# Nanobody variants against a bacterial plasmid stabilization protein

The target is a bacterial plasmid stabilization protein, possibly one domain of a longer chain.

Target sequence: MPKLIPSKKFLEDIEKVRSNVVLRKNIAKTLNQLETNPLHPGLHLERIVNDPTAWSVRIDRRYRLSFDPCKLLPAGNPDWSDTIFLLRVLDHDDLYKNPR

Starting nanobody sequence: QVQLVESGGGVVQPGRSLRLSCAASGFGSLSFVTGWYRQAPGKQRELVASIDILTDTTNYADSVKGRFTISRDNSKNTMYLQMNSLKPEDTAVYYCATTVSTNSSRPSYWGQGTQVTVSS

Predicted structure:
Amino acid sequence: MPKLIPSKKFLEDIEKVRSNVVLRKNIAKTLNQLETNPLHPGLHLERIVNDPTAWSVRIDRRYRLSFDPCKLLPAGNPDWSDTIFLLRVLDHDDLYKNPR
Amino acid sequence: QVQLVESGGGVVQPGRSLRLSCAASGFGSLSFVTGWYRQAPGKQRELVASIDILTDTTNYADSVKGRFTISRDNSKNTMYLQMNSLKPEDTAVYYCATTVSTNSSRPSYWGQGTQVTVSS
């Protein structure tokens, strides 16, 4: 299972949505899924083409989570046995403009 | 690697207060569930207080409820334990710890510990 290490910006993003109880629960559910079953199709895992290494997963209709894998497998997929650096939690459009 | 450094321990008289600090250094930050543990001589290490960043949930051992307060300052990547109305039973080495898992009660990273001694 990956180690999930939040970045400073990730924590700042969480603080900005602190009053949104539903979103915070959905973030927790998404992180649990990423940790336990990162290939679950509901995550909608995809590469962020405008960033050298970042990937995104879906939290809900509006929000996305970006992360940076510490290590990639030869096929280019994240090595889920290694560390995952959590980058941002933002609205979909904002995430793809500012994935880190 | 996350490195955790505690400070603020010392020797105080019963009824006094201390404030412990835990600073994260290196890459990363204080992770999702971050807390204070303590170990008195001859006893098992026990959870004192924890905070979950995602749910804003705090948890306290029964023996410290109402006397200790956990808090954090994300801008400084630092966690605090305010310890009021200290008792001799609070004498222990205090460790900060953090987990990198949303499911695990077991911390992934530990500080080196800071001694708190409550004695007249």
């Amino acid at each position: 299972m990956p180690k999930l290490i939040p970045s400073k910006k990730f924590l700042e993003d969480i603080e900005k949505v602190r009053s949104n109880v539903v979103l915070r629960k959905n973030i927790a559910k998404t992180l649990n899924q990423l940790e336990t079953n990162p290939l679950h199709p509901g995550l909608h895992l995809e590469r962020i083409v405008n960033d050298p290494t970042a990937w995104s997963v879906r939290i809900d209709r509006r929000y996305r989570l970006s992360f940076d894998p510490c290590k990639l497998l030869p096929a280019g997929n994240p090595d889920w046995s290694d560390t995952i650096f959590l980058l941002r939690v933002l609205d979909h459009d904002d995430l793809y403009k500012n994935p880190r | 690697q996350v490195q955790l450094v505690e400070s603020g321990g010392g020797v105080v008289q019963p009824g006094r207060s201390l404030r412990l600090s835990c600073a994260a250094s290196g890459f990363g930050s204080l992770s999702f569930v971050t807390g204070w543990y303590r170990q008195a001589p001859g006893k098992q290490r026990e959870l004192v207080a924890s905070i979950d960043i995602l749910t804003d949930t705090t948890n306290y051992a029964d023996s410290v409820k109402g006397r200790f307060t956990i808090s954090r300052d994300n801008s400084k990547n630092t966690m605090y334990l305010q310890m009021n109305s200290l008792k001799p039973e609070d004498t222990a080495v205090y460790y900060c710890a953090t987990t990198v898992s949303t499911n695990s009660s077991r911390p992934s990273y530990w500080g080196q510990g800071t001694q708190v001694t409550v004695s007249s």

The site spans the target's N-terminal strand (K3 to P6), neighbouring strand residues F85 and L86, and helical positions including L11, I14, R24, L31, N32 and E35. Target R18 lies in a loop. Numbering is sequential along each chain and follows no antibody scheme.

All structures and binding effects described here are computed, and none has been measured. Each variant is built on and compared with the reference, the best design up to that point. Substitutions are always in the binder, and the residues they contact belong to the target.

## 1. T55E/T102V

Binder T55 in CDR2 makes a backbone hydrogen bond to target R24, and T102 in CDR3 bonds to target E35 through both backbone and side chain. Predicted affinity increases greatly, and this variant becomes the reference.

V102 keeps the backbone bond and packs against target L31, N32 and E35, while E55 only grazes R24. Binder S29 gains a backbone bond with target P6. Valine plausibly suits the nonpolar L31 better than threonine does, but neither substitution is tested alone.

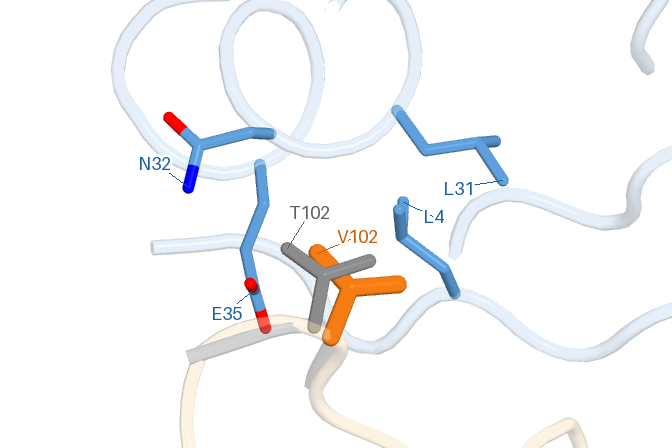
T102V, with the old side chain in gray, the new one in orange, and target L4, L31, N32 and E35 in blue. Dashes in these pictures mark polar contacts in a single prediction; only those that persist from model to model count as bonds in the text.

## 2. L54Y

Binder L54 in CDR2 rests against target A28 and L31. With tyrosine here, the design ranks far lower.

No reliable pose emerges, so the new contacts are unknown. A long, rigid ring with a polar tip may fit poorly in the space that leucine occupies.

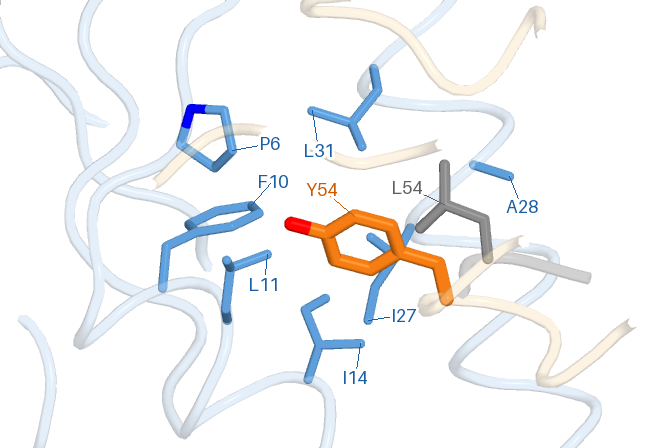
L54Y laid onto the earlier design's pose, among target residues including I14, I27, A28 and L31.

## 3. S29Q/L30M

In CDR1, S29 hydrogen bonds to the backbone of target P6, and L30 lightly brushes P6 and L11. The predicted effect is positive, and both substitutions carry forward.

Q29 retains the backbone-to-backbone bond and lies along target P6, S7, K8 and L11. M30 remains as peripheral as leucine. The longer reach of glutamine may explain the gain, although the two changes are not separated.

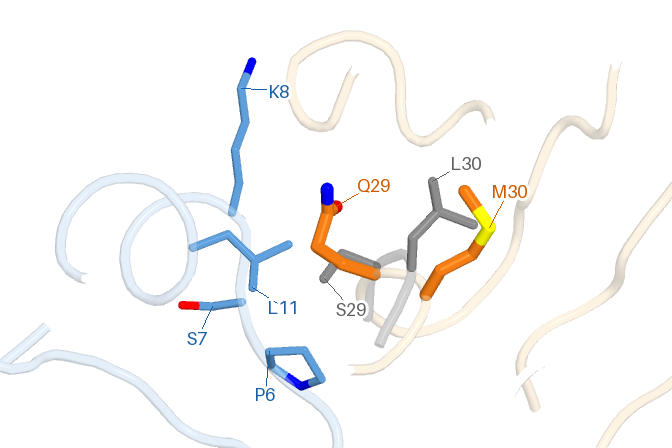
S29Q/L30M beside target P6, S7, K8 and L11.

## 4. Q29N/L54W

Binder Q29 covers target P6 to K8 and L11, while L54 contacts A28 and L31 and has a backbone bond to R24. Predicted affinity decreases sharply.

The binder shifts position. N29 has no lasting contact, W54 sits against target I14, R18 and R24, and binder F32 loses target F10 and L31. Tryptophan's bulk may push the binder off this hydrophobic patch, and shortening residue 29 could add to the cost.

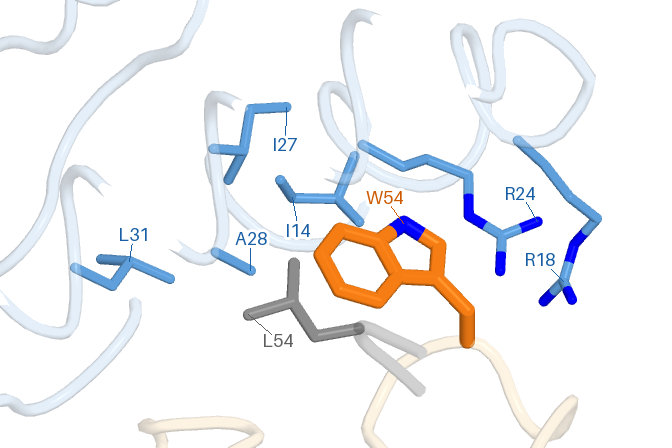
L54W with target I14, R18, R24, I27, A28 and L31.

## 5. Q29S/T57S

Binder Q29 lies along target P6, S7, K8 and L11, whereas T57 in CDR2 has no persistent partner. The variant ranks lower.

S29 keeps the backbone bond with P6 and bonds to the backbone of K8, but packs only against P6. S57 stays out of contact, so reduced packing at position 29 is the likelier cause in this background.

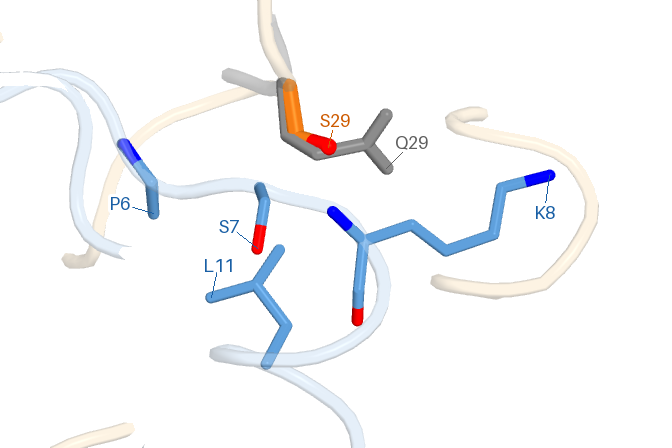
Q29S next to target P6, S7, K8 and L11.

## 6. F27Y/S101P/N103Y/Y109F

F27 in CDR1 sits against target I5, C70 and F85. In CDR3, S101 hydrogen bonds to target E35, N103 to N32 and E35, and Y109 to K3. The predicted effect is strongly negative.

Y27 keeps only F85, and all of those CDR3 hydrogen bonds disappear. P101 rests against target M1 and E35, while Y103 makes little contact. Loosening two loops together probably accounts for the drop.

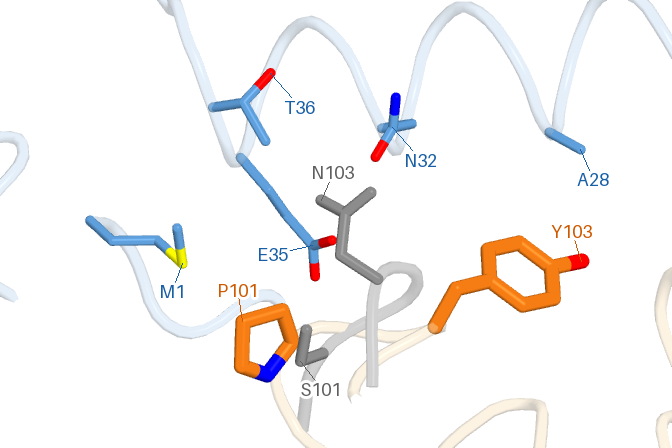
N103Y and S101P with target M1, A28, N32, E35 and T36.

## 7. Y109L

Binder Y109 hydrogen bonds to target K3. Leucine in its place ranks higher, giving a new reference.

L109 has no stable contact with the target, and the backbone bonds from binder V100 to target L4 and from binder N103 to target E35 are lost. The contacts do not explain this improvement.

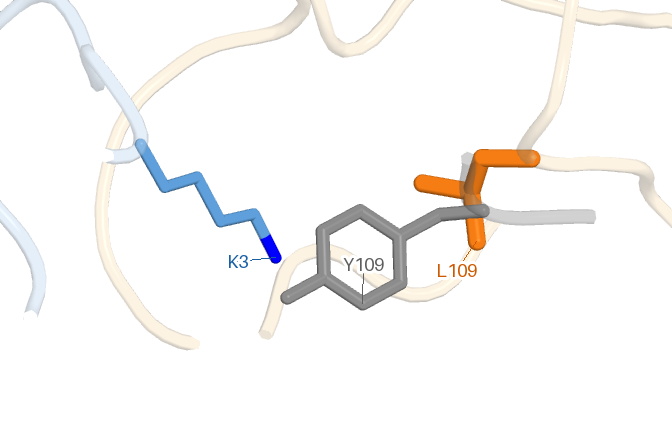
Y109L near target K3.

## 8. G28W

G28 in CDR1 is only marginally in contact with target I5, P6 and F85. Predicted affinity decreases with tryptophan.

W28 packs against I5 and F85, but binder F27 loses target I5 and C70, and binder Q29 loses its backbone bond with P6. The added ring seems to make its contacts at its neighbours' expense.

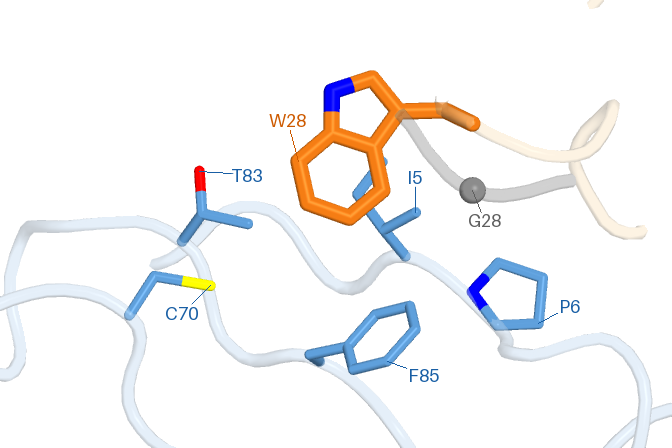
G28W with target I5, P6, C70, T83 and F85.

## 9. I53M/L54P/S101D/N103G

In CDR2, I53 skims target L11, I14 and R24, and L54 engages R24, A28 and L31. Binder S101 and N103 both bond to target E35, and N103 also to N32. This combination ranks far lower.

The binder cannot be placed with confidence. Proline may distort CDR2, aspartate may repel E35, and glycine removes a hydrogen-bonding side chain, so any of these could contribute.

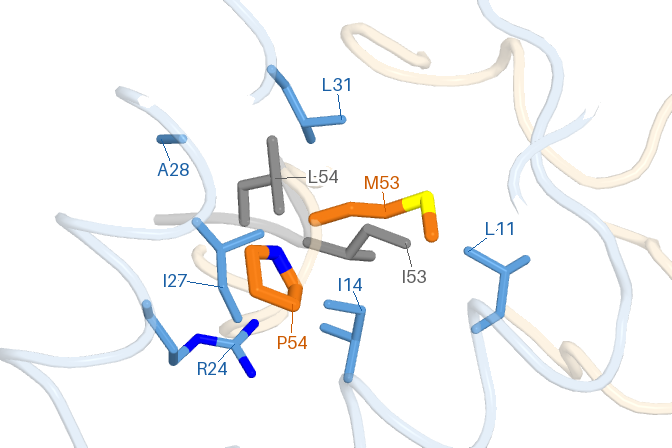
L54P and I53M laid onto the earlier design's pose, near target L11, I14, R24 and L31.

## 10. Q29S/S31G/N103R/L109Y

Binder Q29 covers target P6 to K8 and L11, S31 in CDR1 grazes P6, N103 bonds to N32 and E35, and L109 has no regular partner. Predicted affinity increases, and all four substitutions enter the reference.

R103 packs along target N32 and E35, makes a backbone bond to E35 and reaches T36 with a hydrogen bond. S29 holds P6, G31 remains marginal, Y109 regains K3, and binder V100 again pairs with target L4. Q29S is part of lower-ranked variant 5 and L109Y reverses variant 7, so the gain plausibly comes from R103, G31 or the combination.

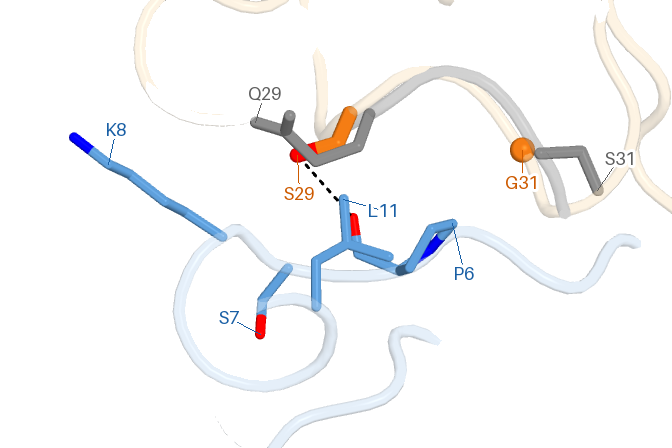
Q29S and S31G beside target P6, S7, K8 and L11.

## 11. S29L/M30S/V102K/R103N

Binder S29 bonds to target P6, and M30 brushes P6 and L11. V102 packs against target L4, L31 and N32, while R103 spans N32, E35 and T36. The result is a large decrease in predicted affinity.

L29 contacts only L11, S30 has no stable partner, K102 hardly meets the target, and N103 bonds to N32 and E35. A charge in a largely nonpolar spot and the lost P6 bonds are both likely costs.

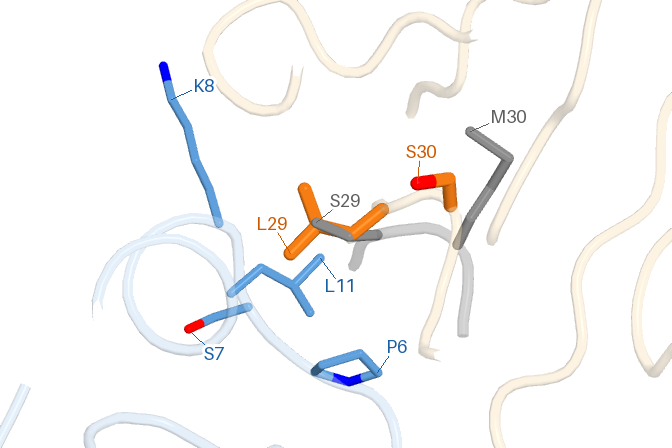
S29L and M30S with target P6, S7, K8 and L11.

## 12. M30L/D56P/V100N/S108D

D56 in CDR2 forms a salt bridge with target R18. V100 in CDR3 packs against target K3 and I5 and pairs with the backbone of L4. Binder M30 is peripheral, and S108 has no lasting contact. The variant ranks far below the reference.

P56 rests on target R24, with no salt bridge. N100 contacts L4 and P6 without the backbone pairing, and L30 and D108 add little. Losing that pairing and constraining CDR2 with proline may both matter.

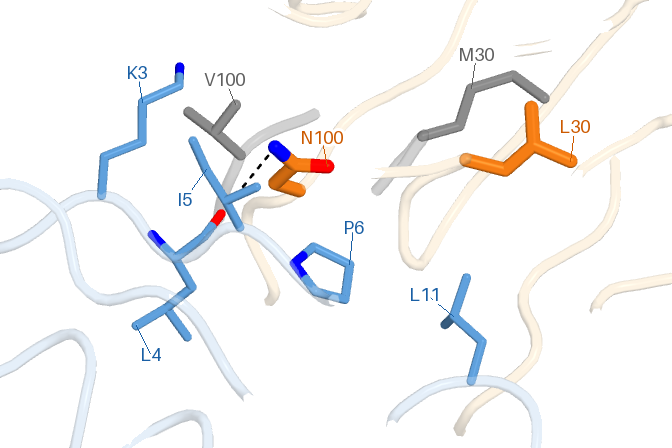
V100N and M30L with target K3, L4, I5, P6 and L11.

## 13. L54W/Y109F

Binder L54 touches target L31 and makes a backbone bond to R24, while Y109 bonds to K3. The predicted effect is negative.

As in variant 4, W54 settles against target I14, R18 and R24 and away from L31. Binder D56 loses its salt bridge, and F109 meets target I5. Together with L54Y, this suggests that large aromatic residues fit position 54 poorly.

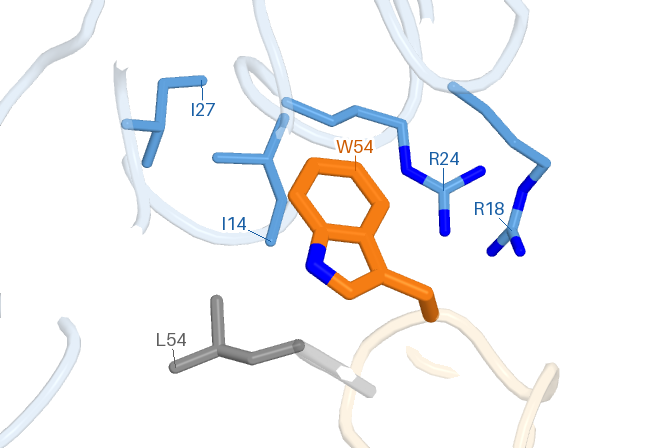
L54W, with the old binder laid onto the new pose, beside target I14, R18, R24 and I27.

## 14. S29D/F32H/V102W/R103K

F32 in CDR1 nestles among target P6, F10, L31 and L86, and S29 bonds to P6. Binder V102 and R103 together cover target L4, L31, N32, E35 and T36. Predicted affinity decreases steeply.

H32 only grazes target L11, and D29 pairs with K8 in place of P6. W102 still reaches L4 and L31, and K103 forms a salt bridge with E35. These contacts apparently cannot offset the lost phenylalanine packing, though no single cause is isolated.

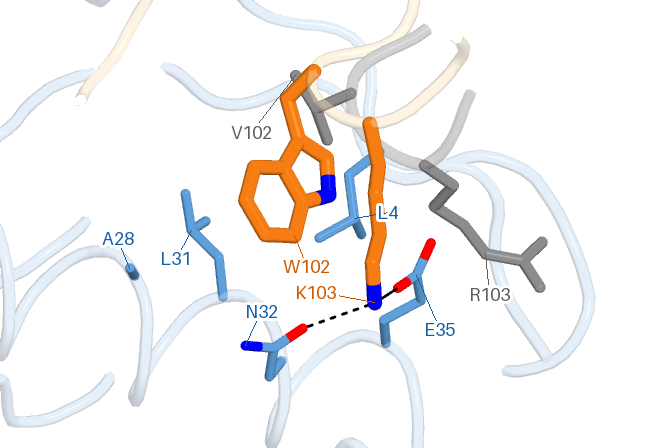
V102W and R103K, with the old binder laid onto the new pose, near target L4, L31, N32 and E35.

## 15. M30L/I53V/D56G/S108D

Of these binder residues, only D56 has a firm partner, target R18. M30 and I53 lie loosely near target L11, and S108 has no consistent contact. The design ranks much lower.

None of the new residues makes more than a glancing contact. The salt bridge is gone, as is the backbone bond between binder V100 and target L4. A more flexible CDR2 that no longer holds R18 is one possible explanation.

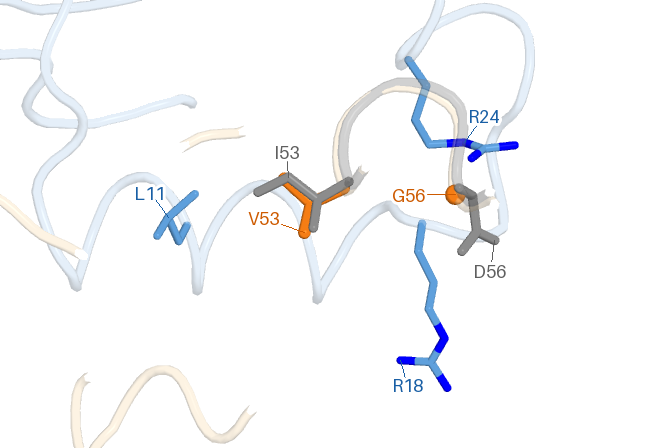
D56G and I53V with target L11, R18 and R24.

## 16. S29W/S101R

Binder S29 hydrogen bonds to target P6, and S101 to target E35. Enlarging both has a strongly negative predicted effect.

W29 covers target P6 to K8 and L11, and R101 trades the E35 hydrogen bond for bonds to the backbone of M1 and P2. Meanwhile, binder F27 loses target I5 and C70, and binder V102 loses target L4. The bulky pair may disturb packing that matters more than the contacts it adds.

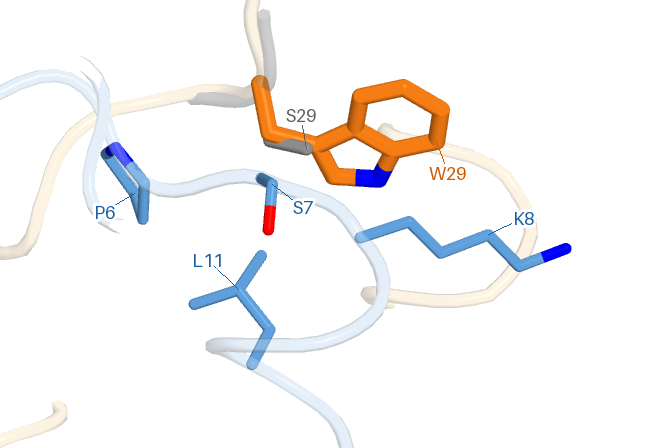
S29W alongside target P6, S7, K8 and L11.

## 17. D56N/Y109F

Binder D56 has its salt bridge with target R18, and Y109 its hydrogen bond to K3. Predicted affinity is essentially unchanged, and the reference stays.

N56 hydrogen bonds to R18, while F109 has no persistent contact. Unless the two effects cancel, a neutral polar partner appears sufficient for R18, and the K3 bond appears dispensable.

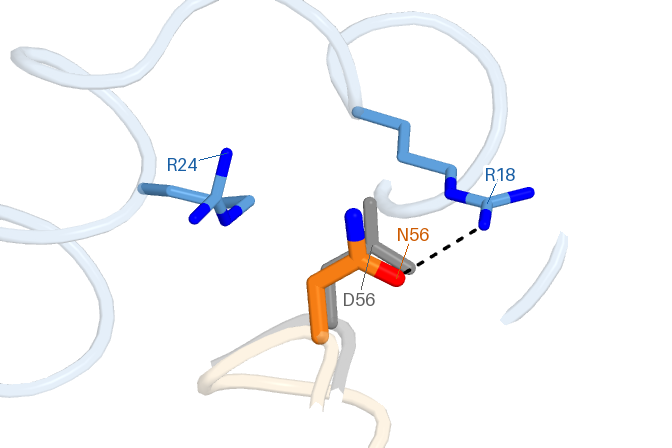
D56N near target R18 and R24.

## 18. S29G/I53L

Binder S29 holds target P6 through backbone and side chain, and I53 skims L11 and I14. The pair ranks lower than the reference.

G29 keeps only the backbone bond, and L53 just brushes L11. The missing serine contacts or glycine's added flexibility could be responsible, though I53L may also contribute.

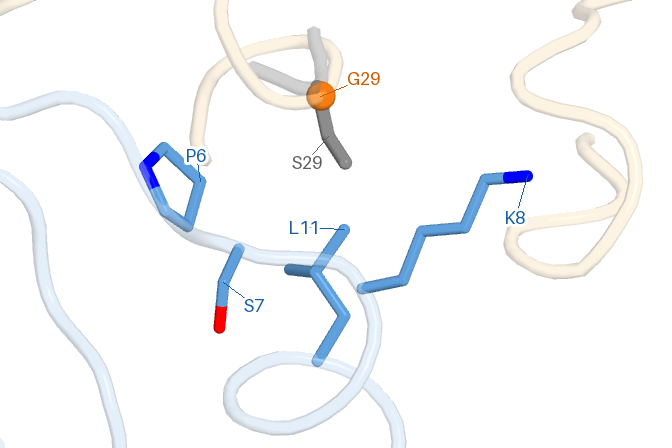
S29G with target P6, S7, K8 and L11.

## 19. F27M/G28V/S29Y/E55Q

Binder F27 packs against target I5, C70 and F85, and S29 bonds to P6. G28 lightly touches target I5, P6 and F85, as E55 does R24. The predicted effect is large and negative.

M27 has no stable contact, and Y29 lies against target S7, K8 and L11 without the P6 bonds. V28 meets I5 and Q55 makes a backbone bond to R24, which probably cannot replace two lost CDR1 anchors.

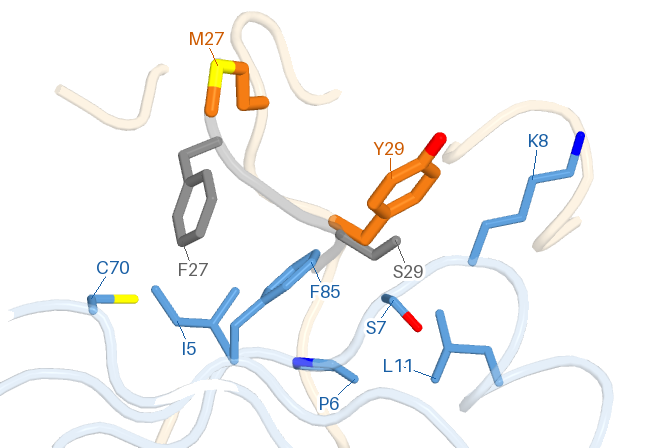
S29Y and F27M with target residues including I5, P6, K8, L11, C70 and F85.

## The resulting design

Variant 10 is the best overall. It ranks far higher than the start and has a confidently predicted interface. Its net substitutions are L30M/S31G/T55E/T102V/N103R.

Final sequence: QVQLVESGGGVVQPGRSLRLSCAASGFGSMGFVTGWYRQAPGKQRELVASIDILEDTTNYADSVKGRFTISRDNSKNTMYLQMNSLKPEDTAVYYCATTVSVRSSRPSYWGQGTQVTVSS

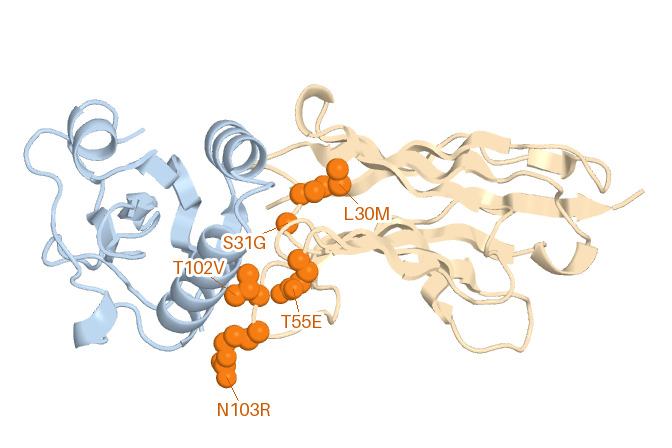
The whole final complex, with the target in pale blue, the binder in pale orange, and side chains that differ from the start as orange spheres.

## What this target wants from a binder

The predictions favor hydrophobic side chains of the right size around target L31: phenylalanine at binder position 32, leucine at 54 and valine at 102. Binder F27 covers a second patch at target I5, C70 and F85, with glycine preferred beside it. Single substitutions support the preferences at 28 and 54, while the others are inferred from combined changes.

Along the target's N-terminal strand, the best model pairs the backbones of binder residues 29 and 100 with target P6 and L4. Serine and glutamine at 29 both appear in improved designs, with valine at 100. Polar side chains are favored at the edges: binder S101 and R103 against target N32, E35 and T36, and aspartate or asparagine at 56 facing target R18. Binder position 109 needs no particular contact.

The predictions disfavor large aromatics at binder positions 28 and 54. Combinations that put histidine at 32, lysine or tryptophan at 102, or proline or glycine at the CDR2 contact positions also rank far lower. Added bulk often makes new contacts while displacing existing ones, so each substitution is best judged by what the whole modelled interface retains.